# An antibody Fv against the sheet face of CyaY

A tryptophan sits on one strand of the β-sheet of CyaY, the iron-sulfur cluster assembly protein of Azotobacter vinelandii, offering a broad aromatic ring among smaller aliphatic and polar side chains. CyaY is the target here, and the binder is an antibody Fv.

Target sequence: MSLTEARFHELIDDLQQNVEDVFEDSDLDVDLENSAGVLSVRFENGSQLILSRQEPLRQLWLAARSGGFHFDYDEAGGRWICDASGDSLGELLARVTLEQIGEELEFPEL

Starting Fv: VH: QVTLVESGGGVVQPGRSLRLSCAFSGFSLSTSGMGVGWIRQAPGKGLEWVAHIYWEDDKYYNPALKSRFTISRDNSKNTLYLQMNSLRAEDTAVYFCARIYYGSDFLFDYWGQGTTVTVSS VL: DIQMTQSPSFLSASVGDRVSITCKASQDIKRYVAWYQQKPGKAPKLLIYYASYLQSGVPDRFSGSGSGTDFTLTISSLQPEDFATYYCQQYYSYPWTFGQGTKLEIK

The two are predicted to dock like this:
Amino acid sequence: MSLTEARFHELIDDLQQNVEDVFEDSDLDVDLENSAGVLSVRFENGSQLILSRQEPLRQLWLAARSGGFHFDYDEAGGRWICDASGDSLGELLARVTLEQIGEELEFPEL
Amino acid sequence: QVTLVESGGGVVQPGRSLRLSCAFSGFSLSTSGMGVGWIRQAPGKGLEWVAHIYWEDDKYYNPALKSRFTISRDNSKNTLYLQMNSLRAEDTAVYFCARIYYGSDFLFDYWGQGTTVTVSS
Amino acid sequence: DIQMTQSPSFLSASVGDRVSITCKASQDIKRYVAWYQQKPGKAPKLLIYYASYLQSGVPDRFSGSGSGTDFTLTISSLQPEDFATYYCQQYYSYPWTFGQGTKLEIK
Repeated sequence: MSLTEARFHELIDDLQQNVEDVFEDSDLDVDLENSAGVLSVRFENGSQLILSRQEPLRQLWLAARSGGFHFDYDEAGGRWICDASGDSLGELLARVTLEQIGEELEFPEL
Repeated sequence: QVTLVESGGGVVQPGRSLRLSCAFSGFSLSTSGMGVGWIRQAPGKGLEWVAHIYWEDDKYYNPALKSRFTISRDNSKNTLYLQMNSLRAEDTAVYFCARIYYGSDFLFDYWGQGTTVTVSS
Repeated sequence: DIQMTQSPSFLSASVGDRVSITCKASQDIKRYVAWYQQKPGKAPKLLIYYASYLQSGVPDRFSGSGSGTDFTLTISSLQPEDFATYYCQQYYSYPWTFGQGTKLEIK
């Protein structure tokens, strides 16, 4: 069953808030900007993560130093899953944050 | 108003080296989500990916070329380089410089006009 | 390395025609396909990414479809400026590879 437009945006808003909370609760100097439904996380070293929504495919897209990643929502598991690797969004965010700034963060089930 | 301009092409003998430059404007490679790369096209042939570099200096090469080609950049000059060593006749091609942009899913969205490299004895 | 095989190699068509060009990947590449247009003596131009997303500034008569191994570029009503060579590209894994090209000629 495909996501409705309204449910898709609710799920994306929730995941973006969870990501913001993780970074805000950390000791890291990050600049968070959420504008027009796009979340930008800018680290002190100048590197960045960008989380955007792609409504026609009902996908979350993550741009990181290592590349672009595309996630489908898994209704059964309640998580966003990378279409190429099968990693959850939480797993991939933890990995790319470690790669970009050398910090280990834990993300909730996303 | 993104532009990329390649230079440094020419005619060289096999075994020699050549350094290509790409001067770009309208974006900075220091900006997250940006990259620049080289794609080549032999006369009458298709496109072949050579190498690219991302904003944090991560570099990726066509493995067939990695032993002889080195990509690098100078952010203060908004310039990308391709050092080509031990050139062979099969390296004869037009070499394009192209921008990588996260908004186009990290694909080559703006291209230069190319510079021609001819390797012949 | 992932091979991308285009069909046909040559296509002759008239202005106003609906044309399709196909691209086959040697393995499952999900939706990681781009399409480029190249006119003689010019650099390629990105048309489509992620199998079906239209690049900014590209006319909506261009569309892309497919997933897995089989992909299609469609031009719904051919215009004089569309006569060019078209390339697909996979970016699922390194090295990034292109199809051999499809030359679209005026009939």

Binder residues carry HC or LC for the heavy or light chain, and numbering runs sequentially along each chain. Every structure and outcome here is a prediction, with no affinity measurement behind it. Each design is compared with its parent, the best design up to that point.

## The first and second CDRs

The first design makes HC S32T and HC M34V in CDR-H1. The starting Fv cannot be placed reliably on the target, so neither original residue has contacts to assign. The predicted effect is neutral. The placement stays uncertain, and the parent is retained.

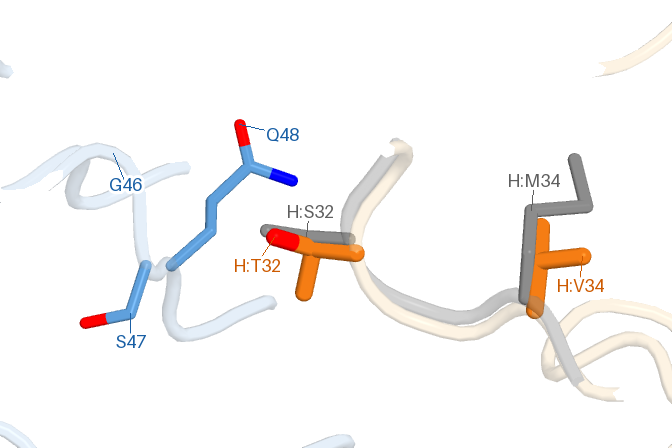
HC S32T and HC M34V near target G46, S47 and Q48, with old side chains gray, new ones orange and target residues blue. These views use one predicted model apiece and draw its polar contacts as dashes; the discussion ignores those that don't recur across predictions.

Next, HC E56W replaces an acid with a large ring in CDR-H2, while LC Y50T removes a ring from CDR-L2. Again the old contacts are unknown. This design performs about like the parent in silico, finds no settled orientation and is dropped.

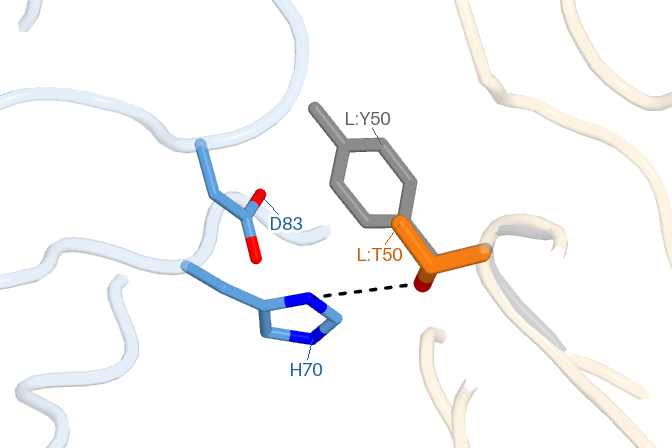
LC Y50T with target H70 and D83, the old binder superimposed on the new pose.

## CDR-H3 and the sheet

HC Y102V and HC F106K exchange two CDR-H3 aromatics, their partners still undefined, for a small branched side chain and a cation. The pair is disfavored by the calculation. Losing aromatic surface may be the cost, but there is no dependable complex in which to check that.

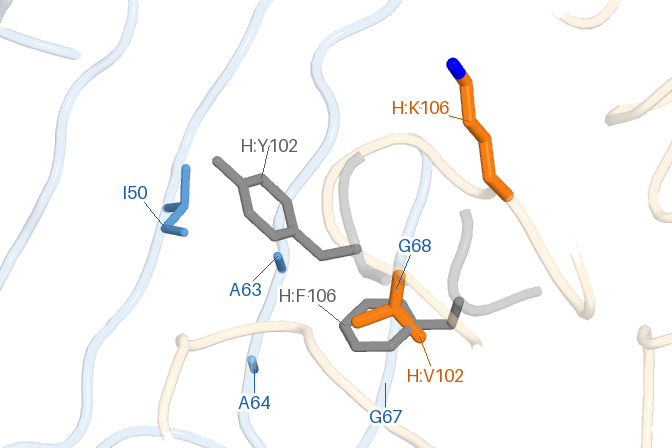
HC Y102V and HC F106K with target I50, A63, A64, G67 and G68.

In the same unplaced loop, HC Y102W enlarges the ring and HC S104N swaps a hydroxyl for an amide. This design is predicted to bind far better and becomes the parent. The Fv now has a defined position, with HC W102 lying against target V38, I50 and S52, while HC N104 makes no lasting contact. The indole plausibly anchors the loop on this largely nonpolar patch, although the two mutations are not tested separately.

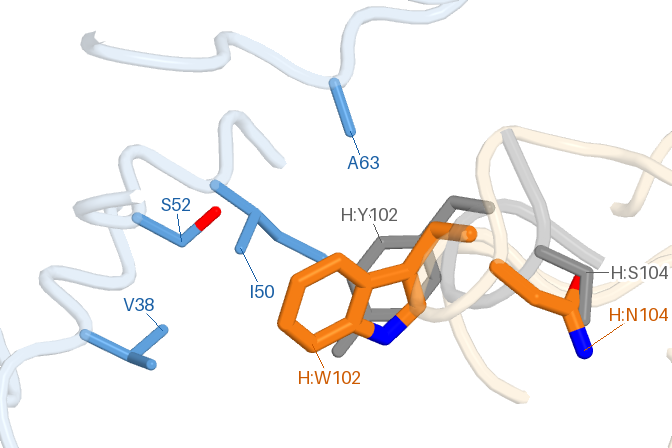
HC Y102W and HC S104N with target V38, I50, S52 and A63.

## Around target R65 and W61

The next design combines HC E56D and LC Y53L. In the parent, HC E56 hydrogen-bonds to target S47 and forms a salt bridge with R65, while LC Y53 covers target Q54, P56, L57 and W61. The predicted effect is negative. HC D56 keeps its salt bridge but no longer reaches target S47, and LC L53 gives up target P56. Nearby, HC D58 loses its salt bridge to target R65, HC S32 shifts its hydrogen bond from target Q48 to the G46 backbone, and HC W102 picks up target A63. Either the shorter acid or the missing ring could be responsible, and neither mutation is kept.

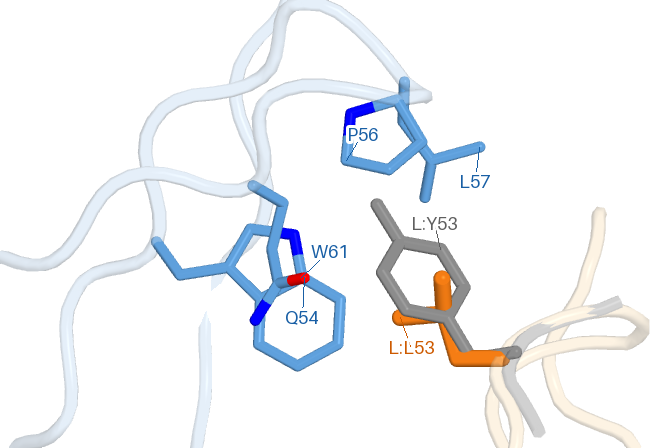
LC Y53L with target Q54, P56, L57 and W61.

HC W55Q, HC D105N and LC Y49M come together. HC W55 rests against target A64 and R65; HC D105 contacts target W61 and hydrogen-bonds to H70; and the framework residue LC Y49 also meets target W61. The combination is predicted to weaken binding greatly, and the Fv no longer docks in a reliable way. Removing two rings and a charge probably undermines both sides of the interface, though the share of each mutation is unknown. The parent stands.

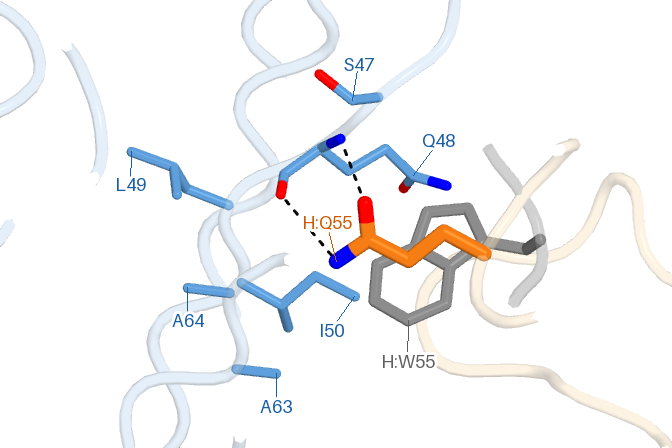
HC W55Q with target S47, Q48, L49, I50, A63 and A64, the old binder superimposed on the new pose.

## CDR-H1 and its CDR-H3 neighbors

HC G33A, HC M34V and HC G103S alter three residues that have no stable contact with the target. The design outperforms the parent in silico, and all three carry forward. Only HC A33 reaches the target, grazing Q48 and I50. Its neighbor HC S32 now leans on target S47 and hydrogen-bonds to the backbone of Q48 in place of its earlier bond to that residue, while HC E56 lets go of target S47. Replacing glycines may steady the loops, but no single mutation can claim the gain.

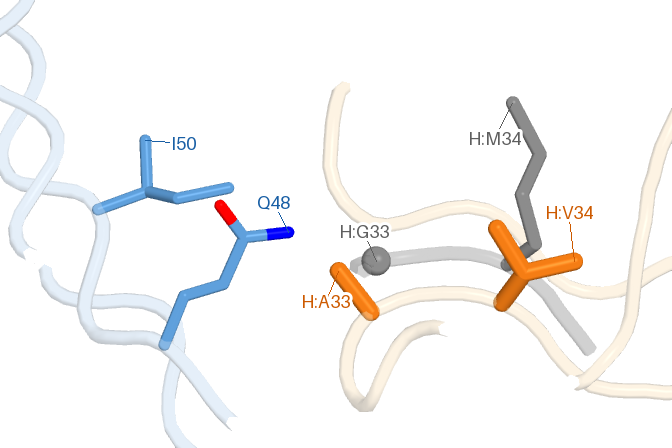
HC G33A and HC M34V with target Q48 and I50.

HC Y101T is a lone mutation of a tyrosine that makes no consistent target contact. It is predicted to bind worse and is discarded. The threonine has no target partner either, but HC W55 loses contact with target S47. The effect therefore looks indirect, perhaps because a β-branched residue changes how CDR-H3 sits among the other loops.

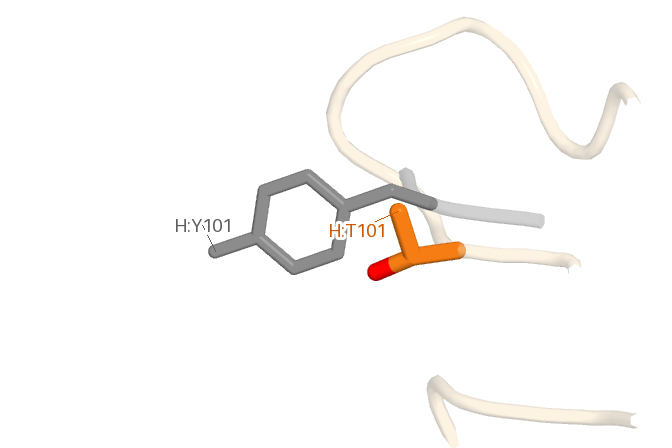
HC Y101T, with no target residue close enough to draw.

## CDR-L2 at target L57, and the surrounding loops

The following design makes HC A33V, HC Y101E and LC Y53F. HC A33 only brushes target Q48 and I50, HC Y101 has no regular partner, and LC Y53 spans target Q54, P56, L57 and W61. The calculation slightly favors this set, which becomes the parent. HC V33 fits more fully against target Q48 and I50, LC F53 keeps the tyrosine's contacts except target P56, and HC E101 remains unengaged. Better filling by the valine is one possible explanation.

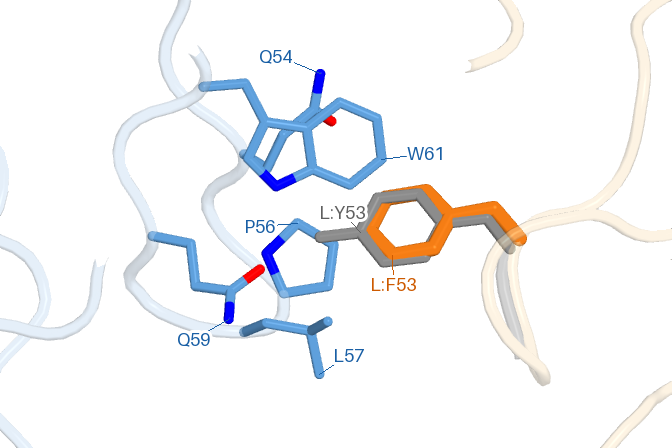
LC Y53F with target Q54, P56, L57, Q59 and W61.

HC V33A and LC F53Y reverse two of those mutations, trimming the valine on target Q48 and I50 and restoring a hydroxyl to the ring on target Q54, L57 and W61. Predicted binding is essentially unchanged, so the parent stays. The alanine again makes only glancing contact, and the tyrosine regains target P56. Unless the reversals offset each other, neither matters much, which weakens the case for valine and leaves HC E101 as a possible source of the earlier small gain.

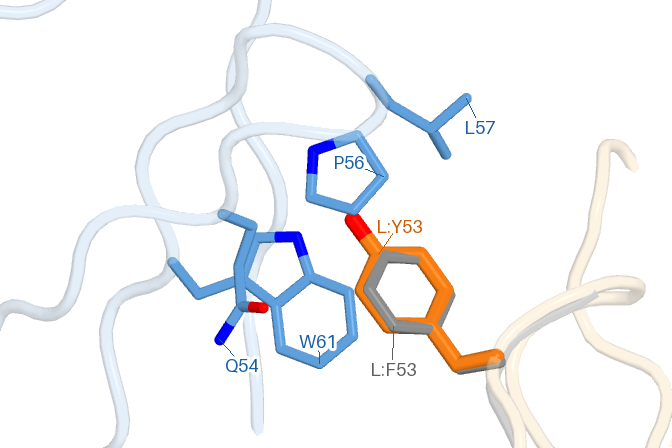
LC F53Y with target Q54, P56, L57 and W61.

LC F53Y is then combined with HC S103Q and, in CDR-L3, LC Y94T. Of the old residues, only LC F53 holds steady contacts, with target Q54, L57 and W61. The calculation shows no real preference, and the parent is kept. LC Y53 adds target P56, while HC Q103 and LC T94 stay unengaged, which may be why they are tolerated.

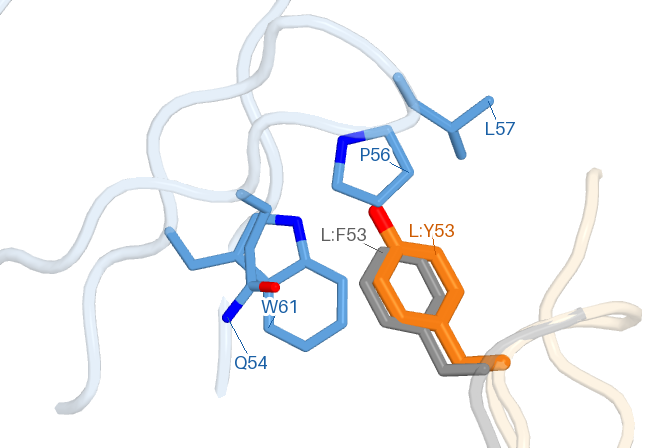
LC F53Y beside target Q54, P56, L57 and W61.

LC R31V and LC F53N both alter residues lying on target L57, the phenylalanine also touching Q54 and W61. The predicted effect is strongly negative. The complex loses its defined arrangement, and the design is dropped. Asparagine is probably too small and polar to replace a ring against leucine and tryptophan, but losing the long CDR-L1 arginine could matter as much.

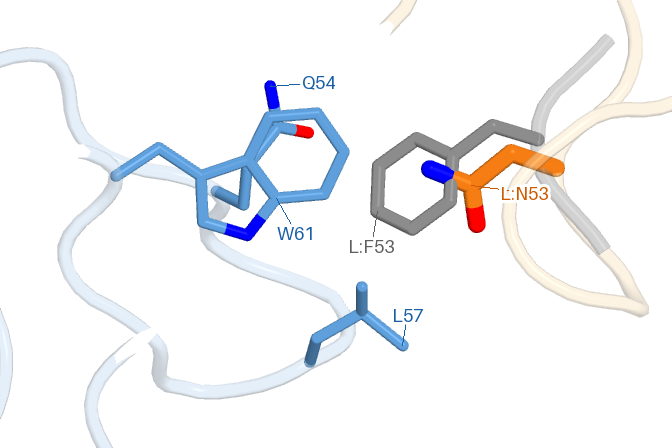
LC F53N with target Q54, L57 and W61.

Another design joins HC E101T to LC F53Y and LC Y94T. LC F53 starts on target Q54, L57 and W61, and the other two have no persistent partners. It underperforms the parent in silico and is set aside. LC Y53 touches the same residues and neither threonine engages the target, so contacts do not explain the loss. Suspicion falls on HC T101, since both LC mutations are tolerated alongside HC S103Q and threonine is also disfavored when it replaces HC Y101.

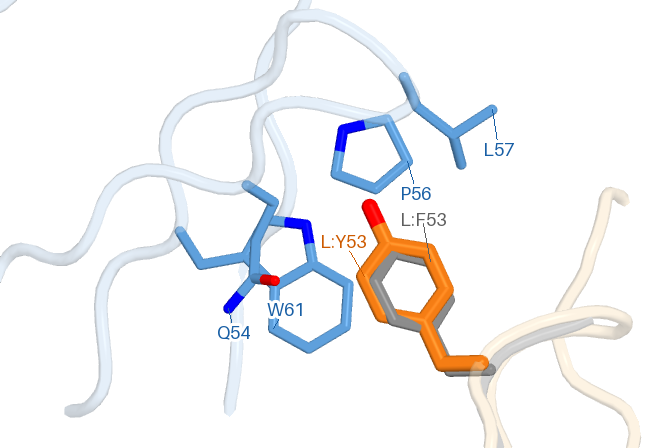
LC F53Y shown against target Q54, P56, L57 and W61.

## CDR-H1 at target Q48

HC T31D puts an acid in place of a threonine that skims target R42, G46 and Q48. It is predicted to strengthen binding slightly and is kept. HC D31 hydrogen-bonds to target Q48, and trading loose contacts for a directed polar one is the likely benefit. No salt bridge to target R42 appears.

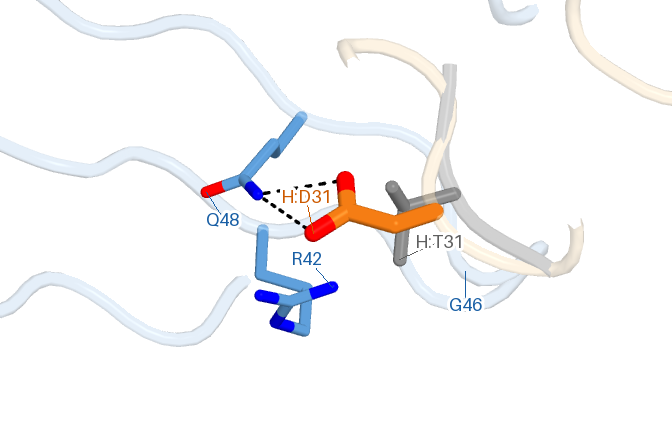
HC T31D with target R42, G46 and Q48.

## The whole interface

That design is the best overall and is predicted to bind far better than the starting Fv. It carries HC T31D, G33V, M34V, Y101E, Y102W, G103S and S104N, together with LC Y53F.

Final Fv: VH: QVTLVESGGGVVQPGRSLRLSCAFSGFSLSDSVVGVGWIRQAPGKGLEWVAHIYWEDDKYYNPALKSRFTISRDNSKNTLYLQMNSLRAEDTAVYFCARIEWSNDFLFDYWGQGTTVTVSS VL: DIQMTQSPSFLSASVGDRVSITCKASQDIKRYVAWYQQKPGKAPKLLIYYASFLQSGVPDRFSGSGSGTDFTLTISSLQPEDFATYYCQQYYSYPWTFGQGTKLEIK

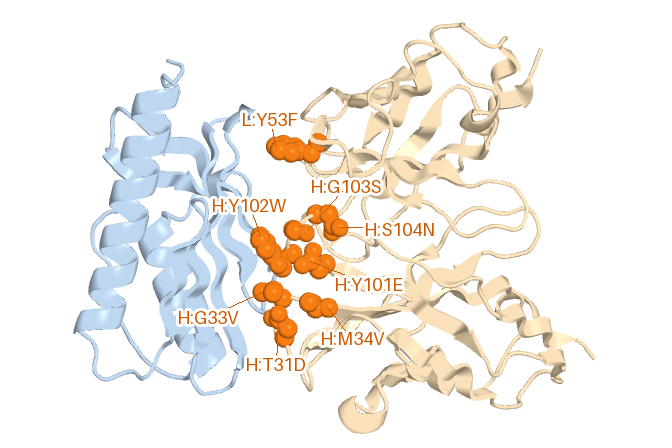
The whole final complex, with the target pale blue, the binder pale orange and side chains that differ from the start as orange spheres.

On the sheet, the predictions favor large aromatics: HC W102, introduced with HC N104 in the largest gain, ends up on target I50 and A63, while HC F106 covers target A63, G67 and G68. Beside target Q48, they favor a hydrogen-bonding aspartate at HC 31 and a small aliphatic residue at HC 33, with HC S32 bonding to the target backbone. Target R65 is met by a ring and an acid, HC W55 and HC D58.

Around target L57 and W61, the favored designs keep aromatics at LC Y49 and LC Y50, with either phenylalanine or tyrosine at LC 53 and LC R31 alongside. Hydrogen bonds complete that side of the modelled interface: HC D105 to target H70, LC Y32 to target H70 and D83, and LC Y50 to target Q59 and D83.

The calculations argue against threonine at HC 101, even though it has no steady target contact. They also disfavor combinations that strip rings from the interface, including those that shorten HC E56, neutralize HC D105 or replace LC R31, although none of those mutations is tested alone.